The target is a type II toxin-antitoxin system VapC family toxin.

Target sequence: MFLLDTNICIFLIKKKNQILIDKINKNYNKGIFISTLTLAELEFGIQNSEQKEKNRISLIEFLTIFDVLPFEERDTQAFGIIKADLRKSGNLISSIDALLAAQAISRNLIFITNNTKEFKRVKNLIFEDWSQ

Starting nanobody sequence: QLQLVESGGGLVQAGGSMRLSCAASGFTSISLMGWHRQAPGKQRELVAKIFEDGSNDDDSVKGRFTISRDNTKNTVYLQMNSLKVEDTAVYYCAAFQIYGGSLGFYWGQGTQVTVSS

Predicted starting complex, target first:
Amino acid sequence: MFLLDTNICIFLIKKKNQILIDKINKNYNKGIFISTLTLAELEFGIQNSEQKEKNRISLIEFLTIFDVLPFEERDTQAFGIIKADLRKSGNLISSIDALLAAQAISRNLIFITNNTKEFKRVKNLIFEDWSQ
Amino acid sequence: QLQLVESGGGLVQAGGSMRLSCAASGFTSISLMGWHRQAPGKQRELVAKIFEDGSNDDDSVKGRFTISRDNTKNTVYLQMNSLKVEDTAVYYCAAFQIYGGSLGFYWGQGTQVTVSS
């Protein structure tokens, strides 16, 4: 089962990457999730957009296809471990990215991202780049 | 031409039941079909969805609504039981197709469901 990062969700909504679309097609029935953290970022994007109504409909369509996975208390321990490890090694990632990685690890999900340079620094994260 | 046509809506008393149907035509295959609803002044919301293999949300609207699908007719159904006034909305059929490397999401025109007290 898979967890999509926010940038991957944006690419899918805009339908701009054929390789990504092909990967979704092959894995569609294997459980593909969107974090509530990503949903919060997408909701901000709607409010910050000049095309609010169009982007609202696109999000509704997107959320029909993929299931939302709440970030929960059980995911918080993994976040603490990740942030502490990254601080010790002097590697910075954003708090949102660390929370997403924590959820993927805590839930035994494959994390789908195009930012492999940053996420390779997270111990025990299994990730794939479906954009290439 | 791809088309989704809803039927079965109308007026029903609270506590009653109603069955919606949506026939799909022109589709090569339909990976997912579903029902959304939109009450006055509210955002469109997912009610239930069903995949081509028959997997679905068994607990739609606290178990009061059941989705089913007949792949031989490319038709999706929504059985609505124990209807309440707050179920009053326009109900939209939706279909998601993956064909030729493209993703397509399609909407019907909607059918009104009105639940009177």
């Amino acid at each position: 089962m898979f967890l999509l990062d926010t940038n991957i969700c944006i690419f899918l909504i805009k339908k701009k990457n054929q390789i990504l679309i092909d990967k979704i097609n092959k894995n569609y029935n294997k459980g593909i999730f969107i974090s509530t953290l990503t949903l919060a970022e997408l909701e901000f994007g709607i409010q910050n957009s000049e095309q609010k109504e169009k982007n609202r409909i696109s999000l509704i369509e997107f959320l029909t296809i993929f299931d939302v996975l709440p970030f929960e208390e059980r995911d918080t321990q993994a976040f603490g471990i990740i942030k502490a490890d990254l601080r010790k090694s002097g590697n910075l990632i954003s708090s949102i990215d660390a929370l997403l990685a924590a959820q993927a690890i805590s839930r035994n999900l494959i994390f789908i991202t195009n930012n492999t340079k940053e996420f390779k620094r997270v111990k025990n994260l299994i990730f794939e780049d479906w954009s290439q | 031409q791809l088309q989704l046509v809803e039927s079965g809506g109308g007026l029903v008393q609270a506590g009653g039941s109603m069955r919606l149907s949506c026939a799909a035509s022109g589709f090569t295959s339909i990976s997912l079909m579903g029902w959304h609803r939109q009450a006055p002044g509210k955002q469109r919301e997912l009610v239930a969805k069903i995949f081509e293999d028959g997997s679905n949300d068994d607990d739609s609207v606290k178990g009061r609504f059941t989705i089913s699908r007949d792949n031989t007719k490319n038709t999706v159904y929504l059985q609505m039981n124990s209807l309440k006034v707050e179920d009053t909305a326009v109900y939209y059929c939706a279909a998601f197709q993956i064909y030729g490397g493209s993703l397509g999401f399609y909407w019907g025109q909607g059918t009104q469901v009105t639940v009177s007290s």

All structures and outcomes below are computed predictions, and none has been confirmed by experiment.

## Trial 1: p.Phe105Met

Is p.Phe105Met a help, a hindrance or neither for binding the target?

Prediction: A large hindrance. In the starting design, Phe105 of CDR3 lies against the target's helical Glu61, Thr64 and Ile65. With methionine, the binder cannot be placed reliably, suggesting that this patch needs a broad, rigid ring. The starting design remains the template, the best design so far.

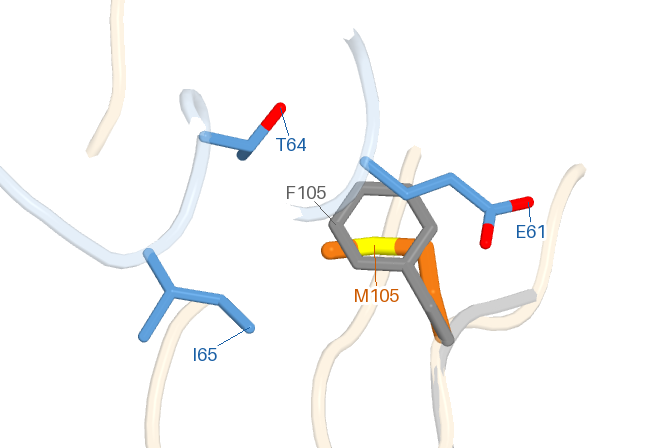
Close-up of p.Phe105Met, with the old side chain gray, the new one orange, and target Glu61, Thr64 and Ile65 blue. The close-ups each come from a single predicted structure, whose polar contacts are dashed; a bond that most other predictions lack is treated as absent in the text.

## Trial 2: p.Ser31Gly

Is p.Ser31Gly expected to increase the binder's affinity?

Prediction: No, little change is expected. Ser31 in CDR1 rests against target Tyr28, which glycine only grazes. The small serine side chain apparently contributes little, and the template is unchanged.

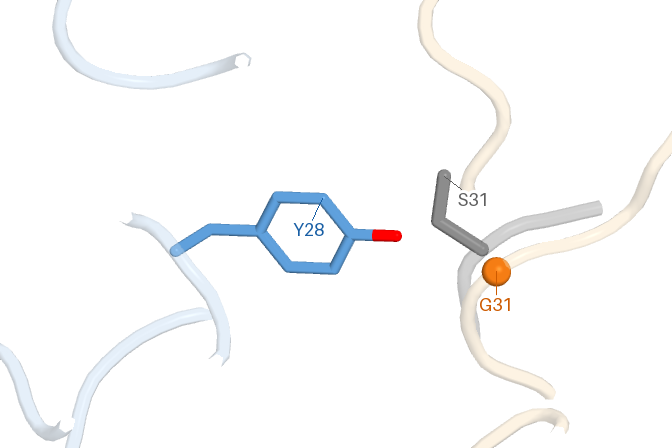
The p.Ser31Gly site beside target Tyr28.

## Trial 3: p.Leu32Asp

Does p.Leu32Asp reduce how well the binder holds the target?

Prediction: No, the modelled hold is about the same. Leu32 in CDR1 brushes target Thr64, whereas aspartate brushes target Tyr28. Binder Ser31 and Phe51 lose their packing with Tyr28, while binder Phe96 gains contact with Thr64, perhaps in compensation. The mutation is not kept.

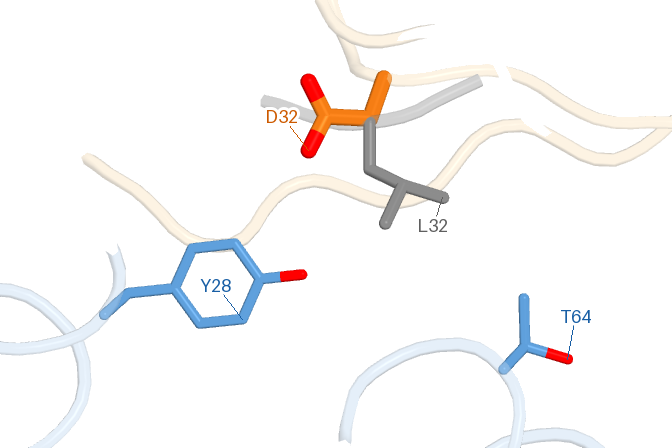
The p.Leu32Asp site with target Tyr28 and Thr64.

## Trial 4: p.Leu32Lys

Is p.Leu32Lys good or bad news for binding?

Prediction: Bad news, as computed binding falls. Where leucine hardly reaches the target, lysine forms a salt bridge with its Asp67 and hydrogen bonds to its Tyr28 and Ile65 backbone. However, binder Lys49 shifts from the backbone of target Thr64 to that of Leu63 and Phe66, and binder Phe51 leaves Tyr28 for Asp67. Disturbing these neighbours may cost more than the new bonds repay. Leu32 stays.

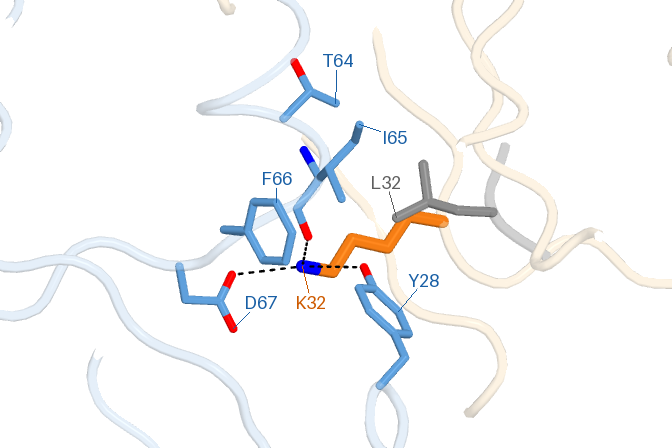
The p.Leu32Lys site with target Tyr28, Thr64, Ile65, Phe66 and Asp67.

## Trial 5: p.Ser31Ile

Does p.Ser31Ile make the nanobody bind better?

Prediction: Yes, predicted binding goes up. Isoleucine meets target Tyr28 as serine does, but plausibly offers the ring more nonpolar surface. Binder Leu32 also settles against target Thr64, although binder Phe51 loses contact with Tyr28. This variant becomes the template.

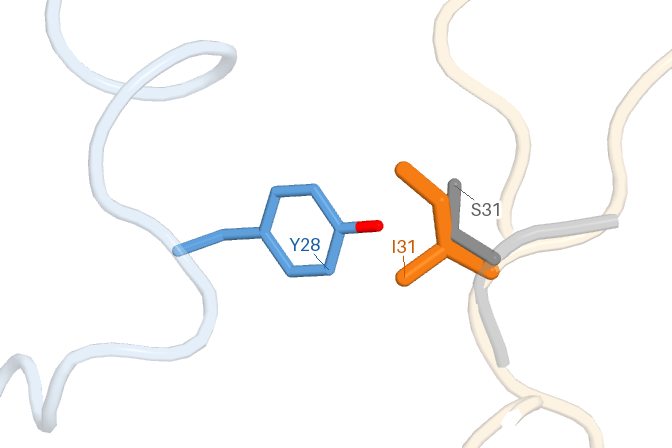
The p.Ser31Ile site beside target Tyr28.

## Trial 6: p.Gly101Asp

Is the p.Gly101Asp variant expected to keep, gain or lose binding?

Prediction: It is expected to lose some binding. The backbone of Gly101 in CDR3 hydrogen-bonds to target Gln18, while aspartate finds no lasting partner. Glycine may permit a loop shape that aspartate disfavors. Binder Phe51 returns to target Tyr28 without making up the loss, so the template keeps Gly101.

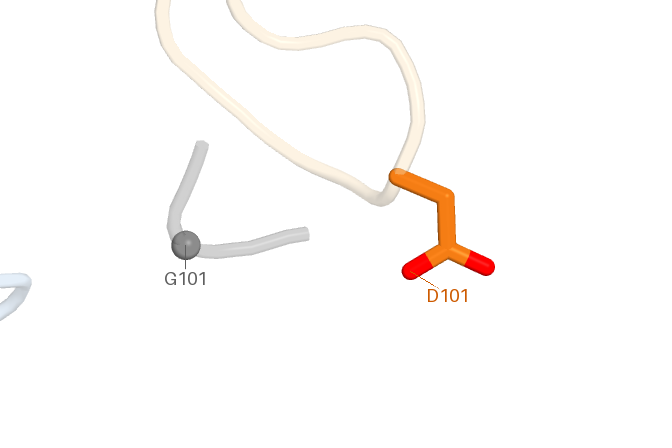
The p.Gly101Asp site, with the old binder overlaid on the new pose and no target residue near enough to draw.

## Trial 7: p.Ile31Ala and p.Asp57Tyr

Together, are p.Ile31Ala and p.Asp57Tyr a help, a hindrance or neither?

Prediction: Neither, really. Alanine still touches target Tyr28, and CDR2 position 57 has no consistent contact before or after. Binder Phe96 and Ile98 now reach Tyr28, possibly compensating for the smaller side chain, and framework Gln43 gains a hydrogen bond to target Arg56. The two mutations' effects cannot be separated, and neither is kept.

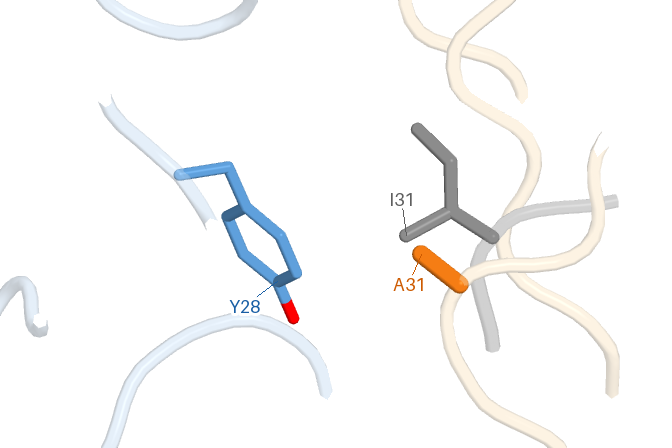
The p.Ile31Ala site beside target Tyr28.

## Trial 8: p.Lys49His and p.Phe105His

Are p.Lys49His and p.Phe105His expected to increase affinity?

Prediction: No, a large decrease is expected. In the template, Lys49 of CDR2 bonds to the backbone of target Thr64 and forms a salt bridge with Asp67 on a target strand. Binder Phe105 covers target Glu61, Thr64 and Ile65. Histidine is shorter than lysine, mostly uncharged and more polar than phenylalanine, so either mutation could hurt. The variant yields no dependable complex to inspect and is set aside.

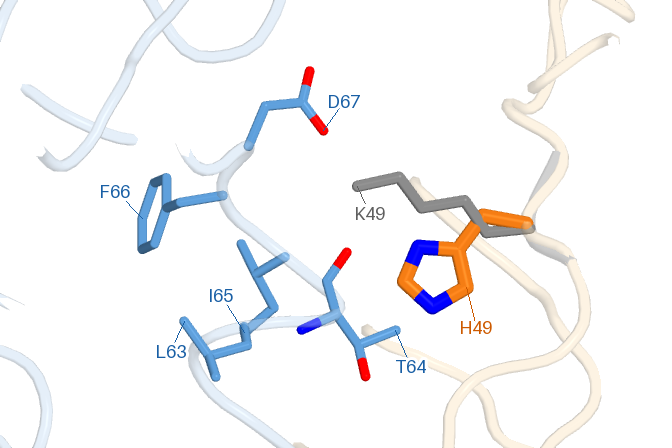
The p.Lys49His site, with the variant overlaid on the template's pose beside target Leu63 through Asp67.

## Trial 9: p.Ile31Leu

Does p.Ile31Leu loosen the binder's hold on the target?

Prediction: No, the predicted hold is essentially unaffected. Both isomers present similar nonpolar bulk to target Tyr28. Binder Asp57 comes near the like-charged target Asp67, with no evident net penalty. The template retains Ile31.

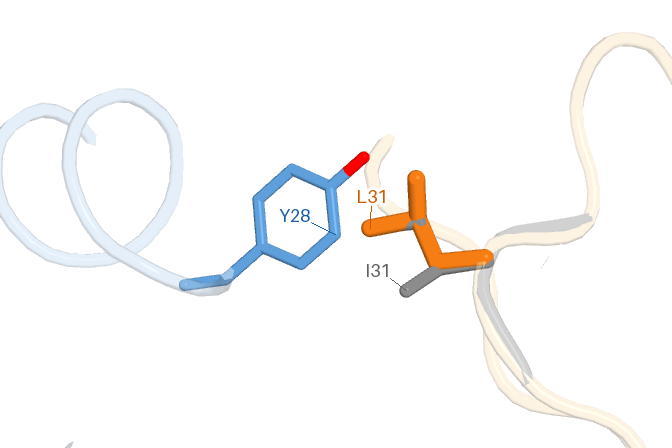
The p.Ile31Leu site beside target Tyr28.

## Trial 10: p.Ile31Met

Is p.Ile31Met good or bad news for binding?

Prediction: Good news, as modelled binding improves. Methionine maintains the contact with target Tyr28, binder Phe51 and Phe96 join it there, and binder Ile98 reaches target Ile24. A flexible, unbranched side chain may let these residues fit more closely around the target helix. Met31 enters the template.

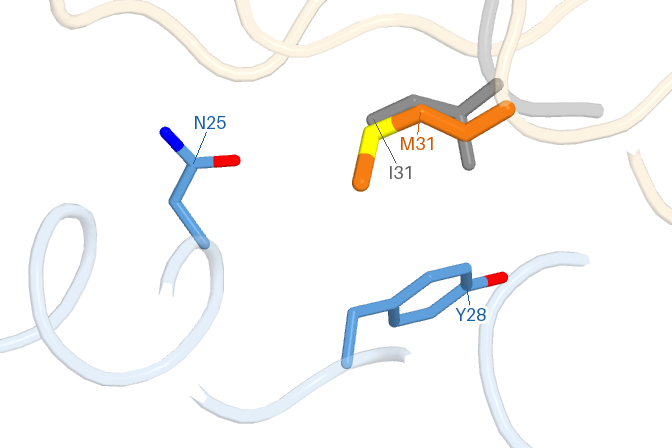
The p.Ile31Met site with target Asn25 and Tyr28.

## Trial 11: p.Phe96Arg and p.Gly101Tyr

Do p.Phe96Arg and p.Gly101Tyr make the nanobody bind better?

Prediction: No, it is predicted to bind far worse. Phe96 in CDR3 spans target Tyr28 and Ile65; arginine keeps Ile65 but trades Tyr28 for a hydrogen bond to target Asn25. Binder Tyr101 loses glycine's backbone bond and only skims target Gln18 and Ile21, while binder Ile98 comes away from target Ile24 and Asn25. A charge in a nonpolar patch, a distorted loop or both could be responsible. The template stands.

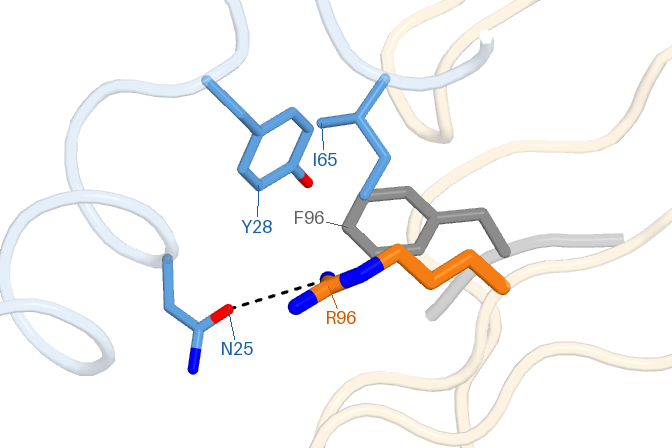
The p.Phe96Arg site with target Asn25, Tyr28 and Ile65.

## Trial 12: p.Ile98Thr

Should the p.Ile98Thr variant keep, gain or lose binding?

Prediction: A loss is expected. Ile98 in CDR3 leans on target Ile24 and Asn25. Threonine touches target Ile21 and Asn25, hydrogen-bonds to the latter, and bonds through its backbone to target Gln18. Yet binder Gly101 loses Gln18, and binder Phe96 and Lys49 lose packing with target Tyr28 and Thr64, respectively. The polar contacts seem a poor exchange, and Ile98 stays.

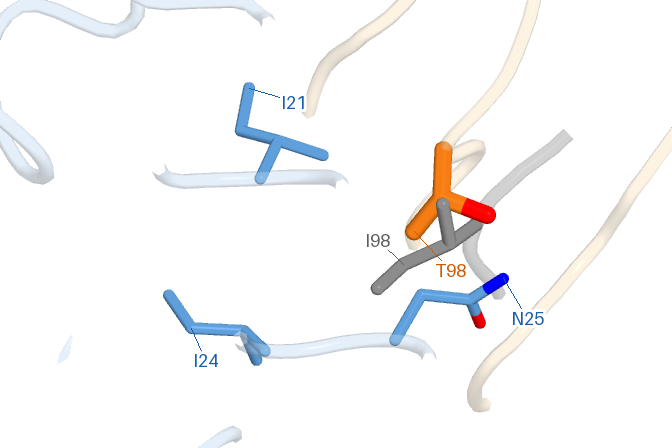
The p.Ile98Thr site with target Ile21, Ile24 and Asn25.

## Trial 13: p.Phe96Arg and p.Ile98Val

What is the verdict on p.Phe96Arg with p.Ile98Val: help, hindrance or neither?

Prediction: A large hindrance. Arginine again keeps target Ile65 and gives up Tyr28, this time bonding to the backbone of target Glu61. The shorter valine retains target Asn25 but misses Ile24, and binder Phe105 loses Ile65. Two steep declines cast suspicion on Arg96, although no variant tests it alone. Neither mutation is carried forward.

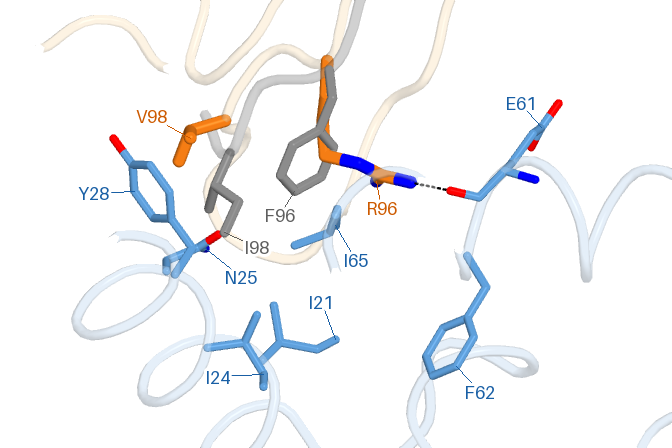
The p.Phe96Arg and p.Ile98Val sites with target residues including Ile24, Asn25, Tyr28, Glu61 and Ile65.

## Trial 14: p.Phe51His and p.Phe96Leu

Is affinity expected to rise with p.Phe51His and p.Phe96Leu?

Prediction: No, a large fall is expected. His51 in CDR2 still meets target Tyr28, and binder Leu96 still meets target Tyr28 and Ile65, so the direct contacts do not explain the drop. Elsewhere, binder Ile98 shifts from target Ile24 to Tyr28, and binder Leu103 loses target Ile21. The smaller side chains may support the surrounding packing less well. The template is unchanged.

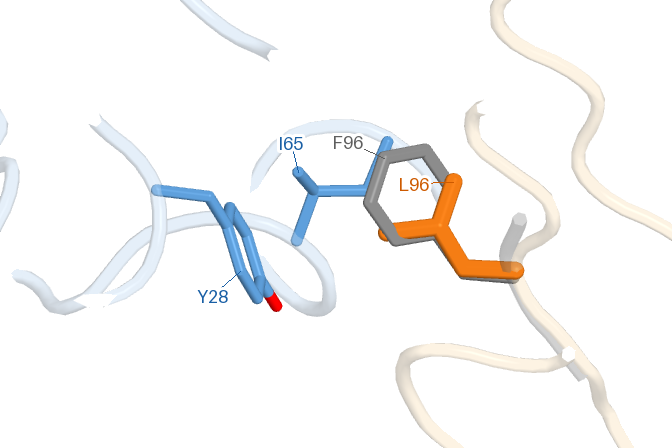
The p.Phe96Leu site with target Tyr28 and Ile65.

## Trial 15: p.Phe51Trp and p.Ser102Lys

Do p.Phe51Trp and p.Ser102Lys weaken the binder's hold?

Prediction: No, the modelled hold becomes firmer. Tryptophan keeps phenylalanine's contact with target Tyr28 and extends to target Ile65. Binder Glu52 gains a hydrogen bond to Tyr28 and binder Ile98 reaches target Ile21, though binder Phe96 leaves Tyr28. Neither serine nor lysine at CDR3 position 102 steadily engages the target. The larger ring is a plausible contributor, but the gain belongs to the pair, and both enter the template.

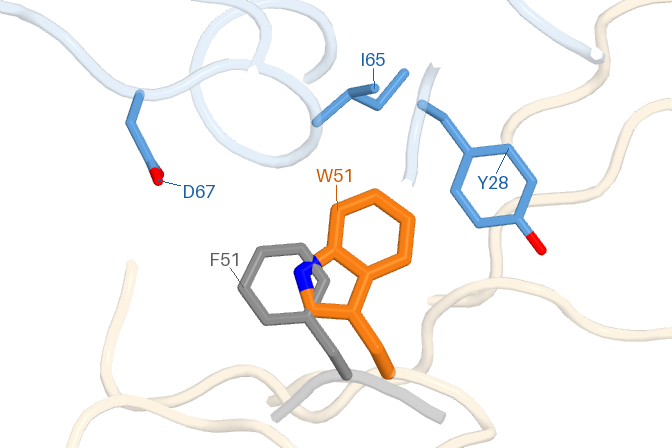
The p.Phe51Trp site with target Tyr28, Ile65 and Asp67.

## Trial 16: p.Glu52Phe and p.Ile98His

Are p.Glu52Phe and p.Ile98His good or bad news for binding?

Prediction: Bad news, as computed binding weakens. Phenylalanine at CDR2 position 52 gives up glutamate's hydrogen bond to target Tyr28 and finds no stable contact, although binder Asp53 takes over that bond. Binder His98 hydrogen-bonds to target Asn25 but lacks isoleucine's packing with target Ile21 and Ile24, and binder Leu32 slips off target Thr64. Lost nonpolar contact may explain the decline, but neither mutation is isolated. Both are dropped.

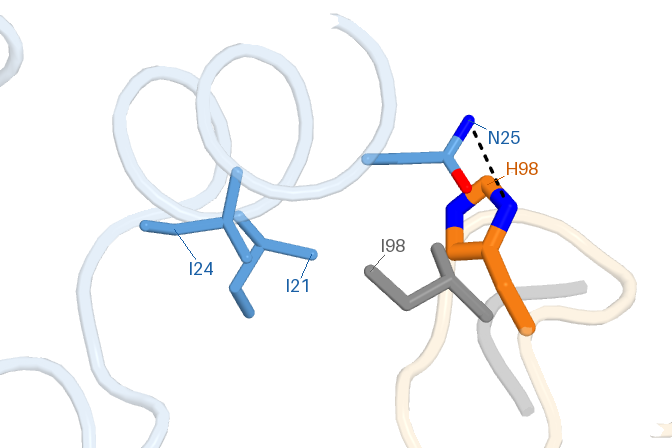
The p.Ile98His site with target Ile21, Ile24 and Asn25.

## What the predictions favor

The best design of the series carries p.Ser31Met, p.Phe51Trp and p.Ser102Lys. Its interface is modelled with confidence, and it ranks far above the start in predicted binding.

Final sequence: QLQLVESGGGLVQAGGSMRLSCAASGFTSIMLMGWHRQAPGKQRELVAKIWEDGSNDDDSVKGRFTISRDNTKNTVYLQMNSLKVEDTAVYYCAAFQIYGGKLGFYWGQGTQVTVSS

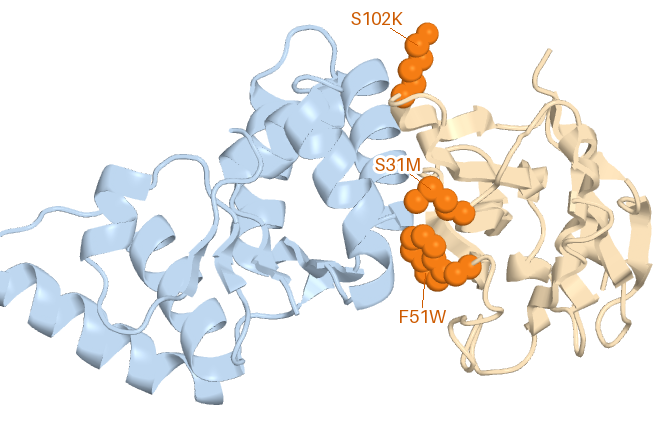
The whole final complex, with the target pale blue, the binder pale orange and side chains that differ from the start as orange spheres.

The predictions favor nonpolar cover over two helical patches of the target. On the first, target Tyr28 is best served by flexible methionine at binder position 31 and a large aromatic at 51, with tryptophan tested only alongside Lys102. Binder Ile98 covers target Ile21, Ile24 and Asn25, supported by binder Leu103. On the second, phenylalanines at binder positions 96 and 105 meet target Ile65, binder Leu32 meets target Thr64, and the unvaried framework Trp107 covers target Ile60 and Glu61.

Around this core, the favored design keeps binder Lys49 paired with target Asp67, binder Glu52 bonded to target Tyr28, framework His36 bonded to target Thr64, and the binder's Gly101 backbone bonded to target Gln18.

In the binder, the predictions disfavor methionine at 105, lysine at 32, threonine at 98 and aspartate at 101. Every variant replacing Phe96 also fares far worse, though always with a second mutation. Above all, they argue against adding hydrogen bonds or salt bridges at the expense of existing packing.